# A nanobody against a beta-helix acyltransferase

A glutamate in a surface loop, flanked by a lysine and reached by all three of the starting nanobody's CDR loops, is the landmark of this site. The target is a left-handed parallel beta-helix acyltransferase (hexapeptide repeat family) from Syntrophotalea carbinolica. All structures and binding outcomes here are computational estimates, and none has been measured.

Target: MIFIHKLYTLLRNKVSKTSLKNLIKCGVGTQIHFSTKISYKKKVSIGDYVYIGPKCNFIGRGGLLIGDHVIIAPETTILTSLHRYREADMVPYDNVELLKPVVIEKCVWIGIRAIIMPGVTIGEGSIVGAGAVVTKSCPPGSILGGNPAHIIGSRDMEDYRKCIKKNMYYFMNKQIHNVEKVEVCQID

Starting nanobody: QVQLVESGGGLVQAGGSLRLSCVVSGSISSTNRMGWYRQAPGKQRELVAAIYGNGLAFYVDSVKGRFTISKDNAKKTVYLQMNSLKPEDTADYFCNLSNVLRSSDDVWGQGTQVTVSS

Predicted complex (target, then binder):
């Protein structure tokens, strides 16, 4: 039973639609669920200790940079290009593709089913709420929500910097130091 | 190793202007973000403005329209043009260098004092 499970896992990884070799970079300790699709991989760079959940779709035509310690929840879409519709020669858009790179800076957490539009930079340590449609770049430590997304709060960036200085990154510590989840009941 | 040296602070009357400079010694990567932070007595250090290698700039709401961040790549210098200064802009101003993609410690300057008198 254990051998069959290990063989299945190995074969599944080999037939994954995502070949990590074709990325500009896929960093140390990074895990990408096999059901996630990444296109134009030669324009996509992924840092160290990144977690990308299942059923994401990243279209890298315009360029995509993902920094270290980014966590992306399931079913997130990232778009990096746009059809030209302003001063276009055809309708509803013409034959020109506008390349608009996306940057997901280090330590960003993207919630389930978010959509990141072309040309967006998400500042380090930001949180993108579940189901948010991000149409504009944001500064470090932003908490975004809604469609279109807007800043609904901010992180305590002093606490954030203290964690960075101590190398207290969750996904890295989970893998290397076996840090376990702690469950706490919260009353609002 | 990378070092940051700020200059241009001083005493100015409300409504006046100052231009801060931050000179970088060492190598700057295209993935570096440069920024200005400020810290008033008894308060936490806060971001004022940031600029990326591609020229994208961000500002905190309280300075939008009054402050402009810019850079000169040839001189390895980042500027903060501060116009229409208010007493609440009084603080120590710090230059910052961060790698936006890589986990590494930020680099900070020693700061330059800006005092805006009423």
């Amino acid at each position: 039973m254990i051998f069959i499970h290990k063989l299945y896992t190995l074969l599944r990884n080999k037939v994954s639609k995502t070949s990590l070799k074709n990325l500009i970079k896929c960093g140390v300790g990074t895990q990408i669920h096999f059901s996630t699709k990444i296109s134009y991989k030669k324009k996509v760079s992924i840092g160290d200790y990144v977690y990308i959940g299942p059923k994401c779709n990243f279209i890298g035509r315009g360029g995509l940079l993902i920094g270290d310690h980014v966590i992306i929840a399931p079913e997130t879409t990232i778009l990096t290009s746009l059809h030209r519709y302003r001063e276009a020669d055809m309708v509803p858009y013409d034959n020109v593709e506008l390349l608009k790179p996306v940057v997901i800076e280090k330590c960003v957490w993207i919630g389930i089913r978010a959509i990141i539009m072309p040309g967006v930079t998400i500042g380090e340590g930001s949180i993108v709420g579940a189901g948010a449609v991000v149409t504009k770049s944001c500064p470090p430590g932003s908490i975004l929500g809604g469609n279109p997304a807007h800043i609904i709060g901010s992180r305590d960036m002093e606490d954030y910097r203290k964690c960075i200085k101590k190398n207290m990154y969750y996904f890295m510590n989970k893998q290397i130091h076996n840090v376990e989840k702690v469950e706490v009941c919260q009353i609002d | 190793q990378v070092q940051l040296v700020e200059s241009g602070g001083g005493l100015v009357q409300a409504g006046g202007s100052l231009r801060l400079s931050c000179v970088v010694s060492g190598s700057i990567s295209s993935t570096n973000r440069m920024g200005w932070y400020r810290q008033a007595p008894g308060k936490q250090r806060e971001l004022v403005a940031a600029i990326y290698g591609n020229g994208l700039a961000f500002y905190v709401d309280s300075v939008k329209g009054r402050f402009t961040i810019s850079k000169d790549n040839a001189k390895k210098t980042v500027y903060l043009q501060m116009n229409s200064l208010k007493p609440e802009d009084t603080a120590d101003y710090f230059c910052n260098l961060s790698n936006v993609l890589r986990s590494s410690d930020d680099v900070w300057g020693q700061g330059t004092q800006v005092t805006v008198s009423s």

The landmark is the target's Glu105, with acidic Asp48, Asp68 and Glu124 also at the site. Numbering is sequential along each chain and follows no antibody scheme. Mutations are always in the binder, and each variant is compared with the working design, the best so far.

## 1. Arg33→Trp, Ser103→Phe, Ser104→Thr

Arg33 in CDR1 forms salt bridges with the target's Glu105 and Glu124. In CDR3, Ser103 hydrogen-bonds to target Asp68 and rests against Tyr169, while Ser104 grazes target Lys106.

Predicted binding is far weaker. The complex cannot be modelled reliably, so new contacts are unknown. Tryptophan cannot replace arginine's charge, but any of the mutations could contribute.

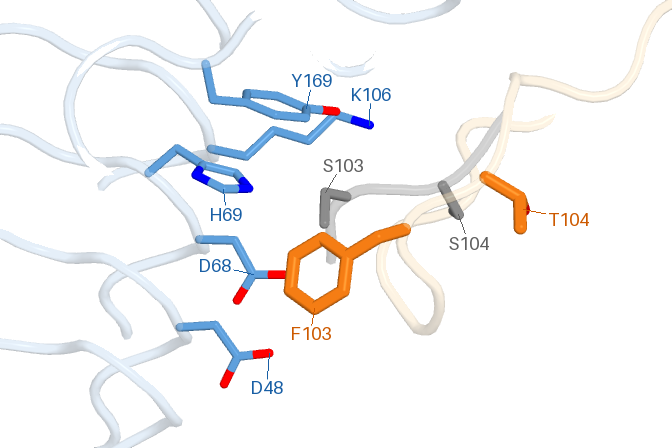
Ser103→Phe and Ser104→Thr laid onto the earlier pose near target Asp68, Lys106 and Tyr169, with old side chains gray, new ones orange and target residues blue. These views use one predicted model apiece and draw its polar contacts as dashes; the text follows the consensus of the predictions, so the two can differ.

## 2. Leu101→Phe

Leu101 in CDR3 lies against the target's strand residues Leu65 and Gly67, and its backbone hydrogen-bonds to that of Asp68.

The result is a predicted loss. Phenylalanine keeps those contacts and reaches target Val103, but the binder's Ser103 loses its side-chain bond to Asp68. The larger ring may nudge the loop out of place.

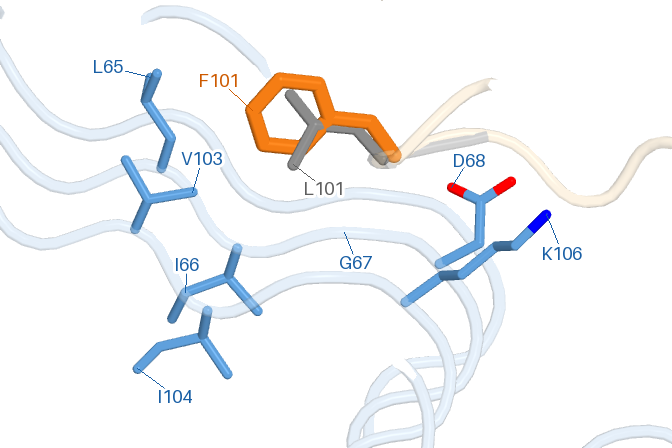
Leu101→Phe beside target Leu65, Gly67, Asp68 and Val103.

## 3. Ser98→Lys, Arg102→Tyr

Both sit in CDR3. Ser98 hydrogen-bonds to target Glu124. Arg102, though close to the target's positive Lys25, forms salt bridges with Asp48 and Asp68, and its backbone bonds to Lys106.

Predicted binding is weaker. Lys98 pairs with Glu124 but approaches the like-charged target Lys106. Tyr102 retains the backbone bond and leans on Asp68 without either salt bridge. The binder's Arg33 also loses Glu105, and its Ser103 loses Tyr169 and the side-chain bond to Asp68. The new ion pair probably cannot repay these losses.

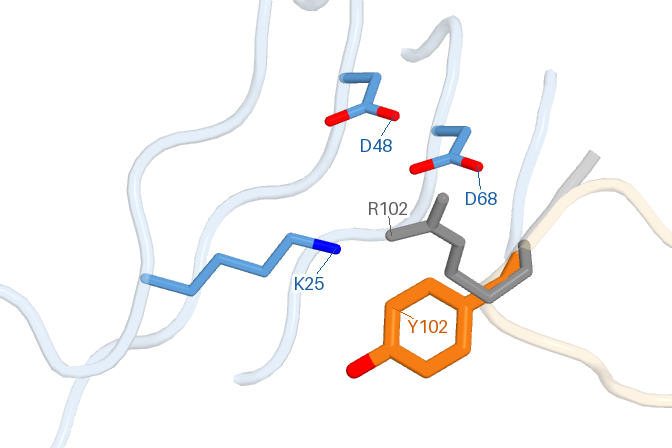
Arg102→Tyr near target Lys25, Asp48 and Asp68.

## 4. Arg33→His, Asn99→Asp, Val100→Gln

Arg33 bridges the target's glutamates. In CDR3, Asn99 and Val100 make backbone hydrogen bonds with target Lys106, and Val100 also touches Glu105.

A large predicted loss follows, with no dependable pose. Removing a positive charge while adding a negative one plausibly suits this acidic surface poorly.

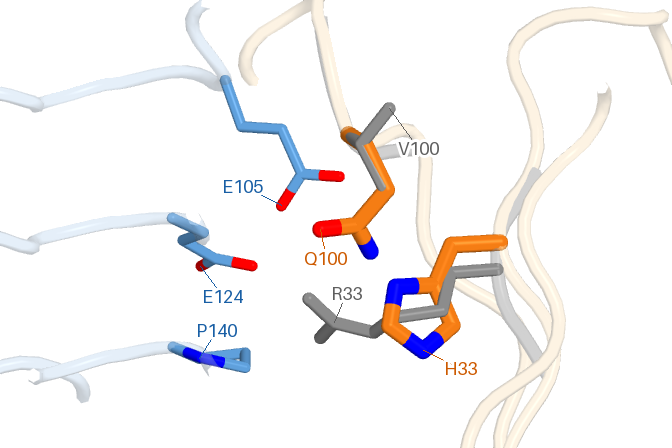
Val100→Gln and Arg33→His near target Glu105, Glu124 and Pro140.

## 5. Tyr52→Leu, Leu101→Phe

Tyr52 in CDR2 hydrogen-bonds to target Glu105 and presses against it and Thr121. Leu101 covers target Leu65 and Gly67.

The pair weakens predicted binding. Leu52 has no side-chain donor and only skims its former partners, while Phe101 again reaches target Val103. Since Phe101 is unfavorable alone, the effect of Leu52 remains unclear.

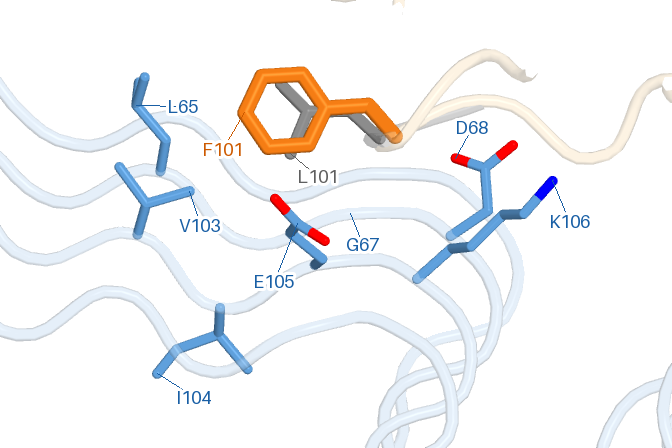
Leu101→Phe among target Leu65, Gly67, Asp68 and Val103.

## 6. Val100→His, Ser103→Thr

Val100 sits against target Glu105, and Ser103 engages target Asp68 and Tyr169.

This variant is a predicted loss. His100 adds a hydrogen bond to Glu105, and Thr103 keeps serine's contacts while reaching target His69. Only the bond from binder Ser98 to Glu124 disappears, so the contacts offer little explanation.

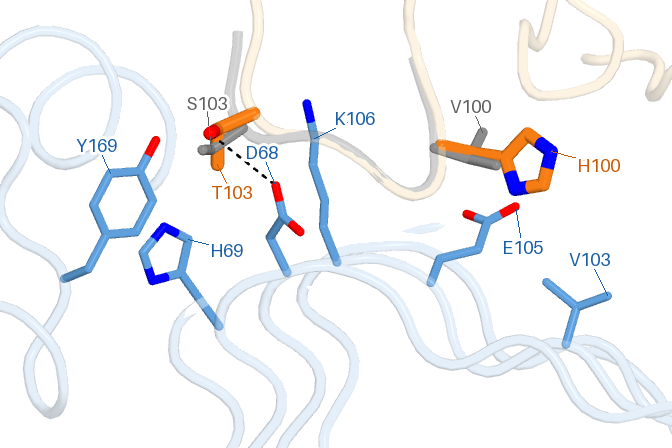
Ser103→Thr and Val100→His near target Asp68, His69, Glu105 and Tyr169.

## 7. Arg33→Ser

This single mutation replaces the arginine spanning target Glu105 and Glu124.

Predicted binding falls. Ser33 makes no lasting contact, and the binder's Tyr52 loses both its bond to Glu105 and its contact with Thr121. Arginine's reach and charge appear to hold the glutamates and to steady CDR2 as well.

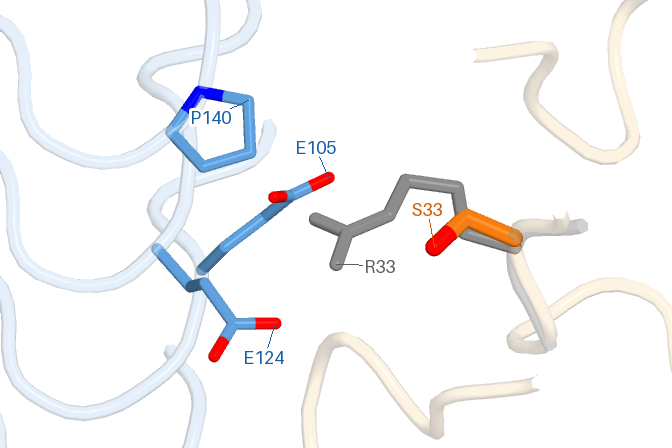
Arg33→Ser facing target Glu105, Glu124 and Pro140.

## 8. Phe58→Tyr, Leu101→Arg, Ser104→Arg

Phe58 in CDR2 rests on the target's Ser137, Cys138 and Pro139. Leu101 meets target Leu65 and Gly67, and Ser104 brushes Lys106.

The predicted loss is large, and no convincing complex emerges. Even on an acidic site, positive charge may be misplaced against a leucine or beside a lysine.

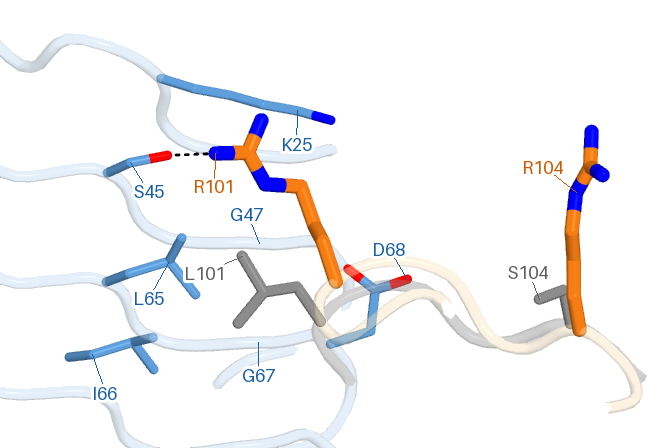
Leu101→Arg and Ser104→Arg near target Lys25, Leu65, Gly67 and Asp68.

## 9. Asn99→Leu, Asp106→Ile

In CDR3, Asn99 bonds through its backbone to target Lys106, which the binder's Asp106 only just reaches.

Predicted binding drops sharply, leaving the pose uncertain. Such modest side-chain contacts do not explain the drop, though these polar residues might help shape the loop.

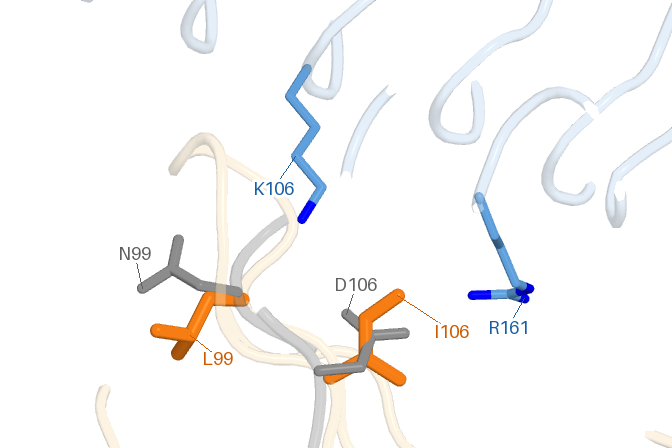
Asn99→Leu and Asp106→Ile near target Lys106 and Arg161.

## 10. Tyr52→Asn

Tyr52 offers its hydroxyl to target Glu105 and its ring to Glu105 and Thr121.

The mutation brings a large predicted gain and enters the working design. Asn52 keeps the hydrogen bond without the ring's packing. The binder's Arg33 now also touches target Pro140, although Ser98 loses its bond to Glu124. A compact donor probably lets the surfaces settle together better, and unlike leucine it can still bond to the carboxylate.

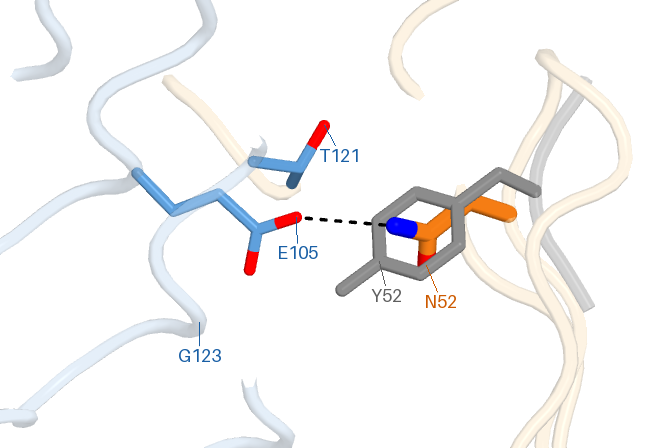
Tyr52→Asn beside target Glu105, Thr121 and Gly123.

## 11. Arg33→Thr, Leu101→Tyr

Arg33 now contacts target Pro140 along with the glutamates, and Leu101 still lies over target Leu65 and Gly67.

Predicted binding is much weaker, with no trustworthy pose. Both mutations echo earlier unfavorable ones: a short neutral residue at 33 and an aromatic ring at 101.

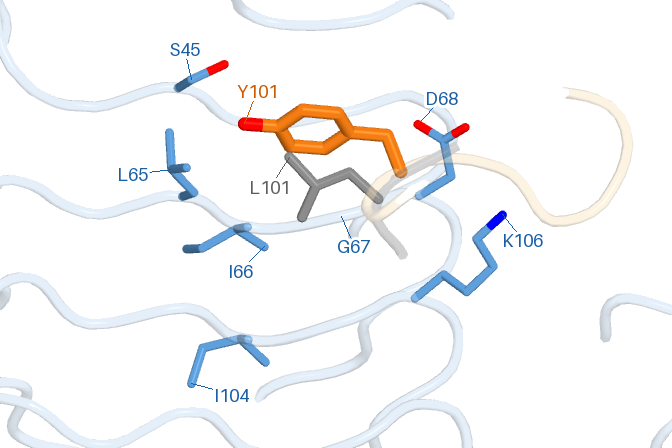
Leu101→Tyr near target Leu65, Gly67 and Asp68.

## 12. Thr31→Asn, Ala57→Ile, Ser103→Met

Thr31 in CDR1 and Ala57 in CDR2 have no persistent target contact. Ser103 bonds to target Asp68 through both backbone and side chain.

Predicted binding is stronger, and all three mutations are carried forward. Met103 keeps the backbone bond and stretches along target Asp68, His69, Lys106, Cys107, Ile164 and Tyr169. Asn31 grazes target Leu65, and Ile57 stays clear. Methionine's packing may help, but the other two could act indirectly through loop shape.

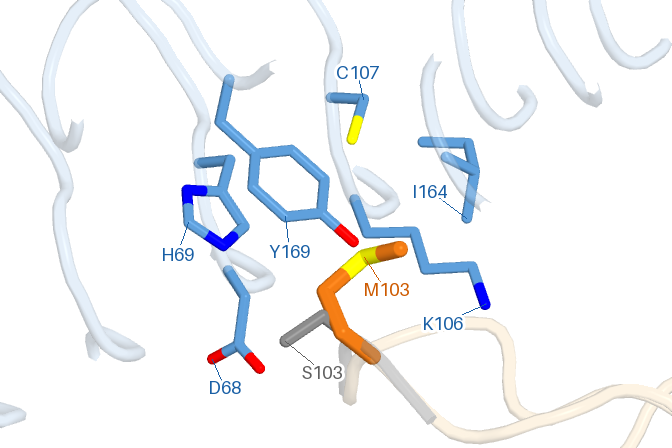
Ser103→Met among target Asp68, His69, Lys106, Cys107, Ile164 and Tyr169.

## 13. Arg33→Tyr, Val100→Phe, Leu101→Ile

Arg33 holds the target's glutamates, while Val100 and Leu101 pair their backbones with target Lys106 and Asp68, respectively.

The outcome is a steep predicted loss without a reliable structure. The salt bridges cannot survive, and reshaping adjacent CDR3 side chains might also disturb the backbone pairing.

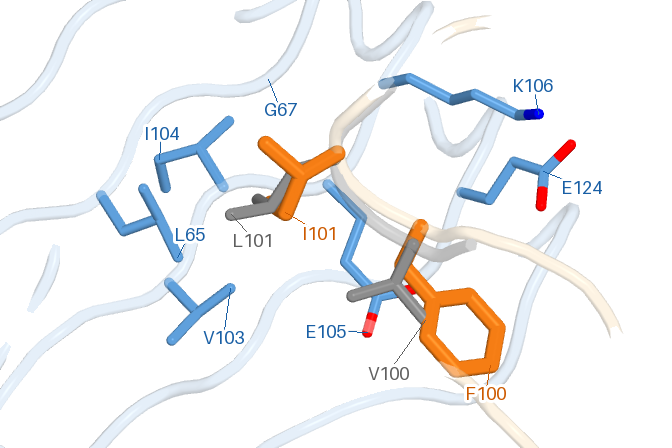
Leu101→Ile and Val100→Phe near target Leu65, Gly67, Glu105 and Lys106.

## 14. Arg33→Trp, Leu56→Met, Leu101→Ala

Leu56 in CDR2 lies against target Thr121 and Ser137. Arg33 pairs with target Glu105 and Glu124, and Leu101 covers Leu65 and Gly67.

Predicted binding weakens greatly, and the binder's placement is unresolved. Losing both arginine's charge and leucine's nonpolar bulk is a likely cause. Met56 cannot be judged separately.

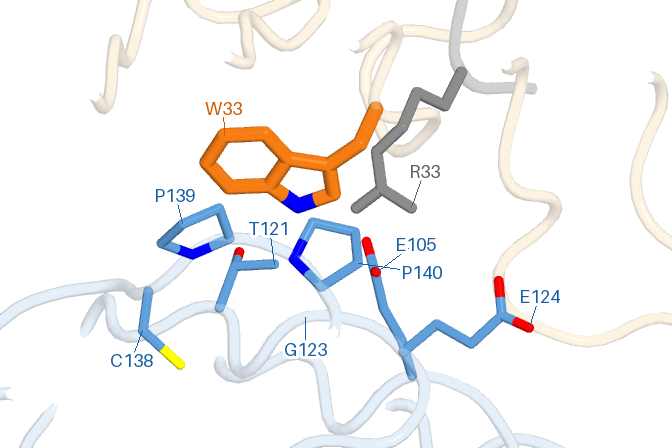
Arg33→Trp near target Glu105, Glu124 and Pro140.

## 15. Leu56→Ser, Phe58→Leu, Val100→Arg

Leu56 touches target Thr121 and Ser137, Phe58 now rests on Cys138, Pro139 and Pro140, and Val100 adjoins Glu105.

Together the mutations give a large predicted loss. Ser56 loses contact and Leu58 scarcely reaches Pro140. Arg100 gains a salt bridge with Glu105, but the binder's Asn52 loses its bond to that residue and Arg33 lets go of Glu124. Thinner CDR2 packing and competition around the glutamate may both matter.

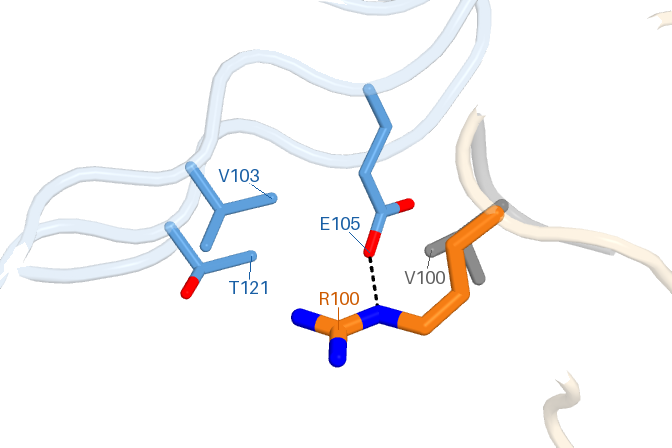
Val100→Arg near target Val103, Glu105 and Thr121.

## 16. Gly53→Ser, Met103→Ser

Gly53 in CDR2 makes no steady contact, whereas Met103 spreads from target Asp68 to Ile164 and Tyr169.

This is a predicted gain, and both mutations join the working design. Ser103 restores the side-chain bond to Asp68 and still touches Tyr169. Ser53 stays off the target, but its neighbor Asn54 now hydrogen-bonds to target Thr121. The backbone of binder Ser104 bonds to target Lys106, while binder Asp106 approaches the like-charged Glu124.

Neither mutation can be credited alone. Still, methionine's broad packing appears dispensable, which casts doubt on its role in variant 12.

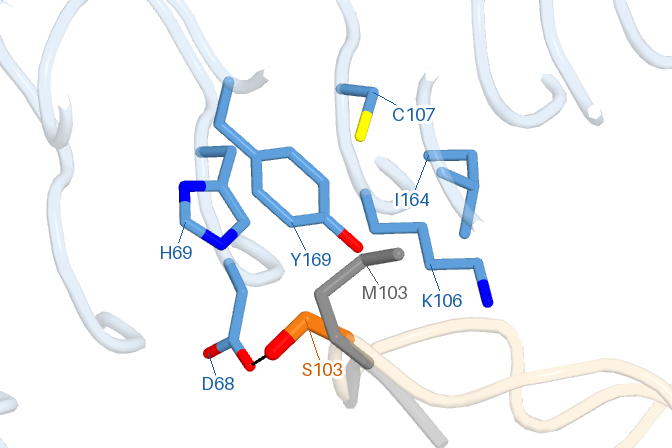
Met103→Ser among target Asp68, His69, Lys106 and Tyr169.

## 17. Asn54→Arg, Phe58→Met

Asn54 hydrogen-bonds to target Thr121, and Phe58 lies on target Cys138 and Pro139.

Predicted binding is far weaker. Arg54 keeps the bond and reaches target Val103, while Met58 retains only Pro139. Binder Ser103 gains a bond to target His69, but Ser104 loses its bond to Lys106 and framework Trp108 leaves target Arg161. Binder Asp106 also moves away from Glu124. These scattered changes suggest a shifted pose, perhaps because the flat ring at 58 is missing.

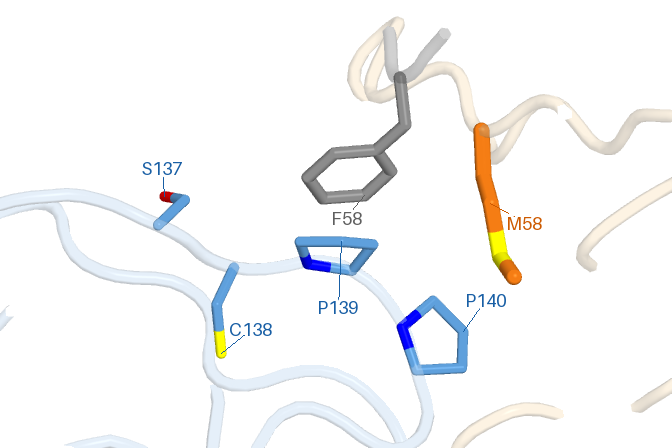
Phe58→Met beside target Ser137, Cys138, Pro139 and Pro140.

## What the predictions favor

The best design overall is variant 16, which differs from the start by Thr31→Asn, Tyr52→Asn, Gly53→Ser and Ala57→Ile. Its interface is modelled with confidence, and its predicted binding is far stronger.

Final nanobody: QVQLVESGGGLVQAGGSLRLSCVVSGSISSNNRMGWYRQAPGKQRELVAAINSNGLIFYVDSVKGRFTISKDNAKKTVYLQMNSLKPEDTADYFCNLSNVLRSSDDVWGQGTQVTVSS

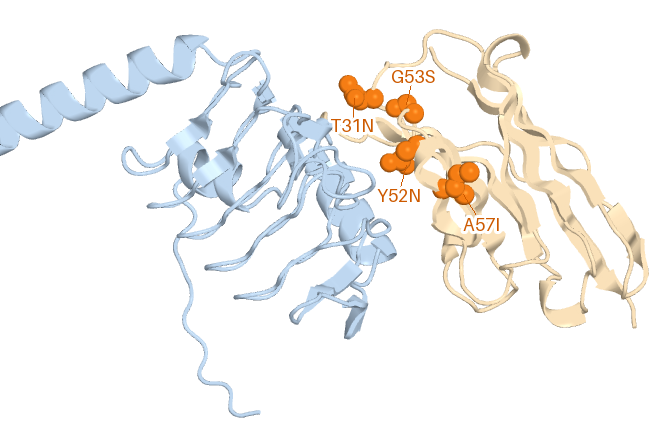
The whole final complex, with the target pale blue, the binder pale orange and side chains that differ from the start as orange spheres.

The predictions favor a long positive side chain at binder position 33 for the target's Glu105 and Glu124, and a compact donor at 52 for Glu105. At 101, leucine suits target Leu65 and Gly67 better than phenylalanine does. Single mutations support these three choices.

The remaining preferences rest on combined mutations. In CDR3, the predictions favor backbone pairing with target Lys106 and Asp68, with valine at 100, arginine at 102 for Asp48 and Asp68, and serine at 103, where methionine is also tolerated. In CDR2, they favor Asn54 and Leu56 near target Thr121 and an aromatic Phe58 over Cys138 and Pro139. Framework Gln44, Arg45 and Trp108 complete the interface at target Asp156, Glu158 and Arg161, but are untested.

The mutations to avoid are those that remove the arginines, enlarge Leu101, shrink the nonpolar CDR2 side chains at 56 and 58, or add a contact at the expense of the existing bonds to the target's acidic residues.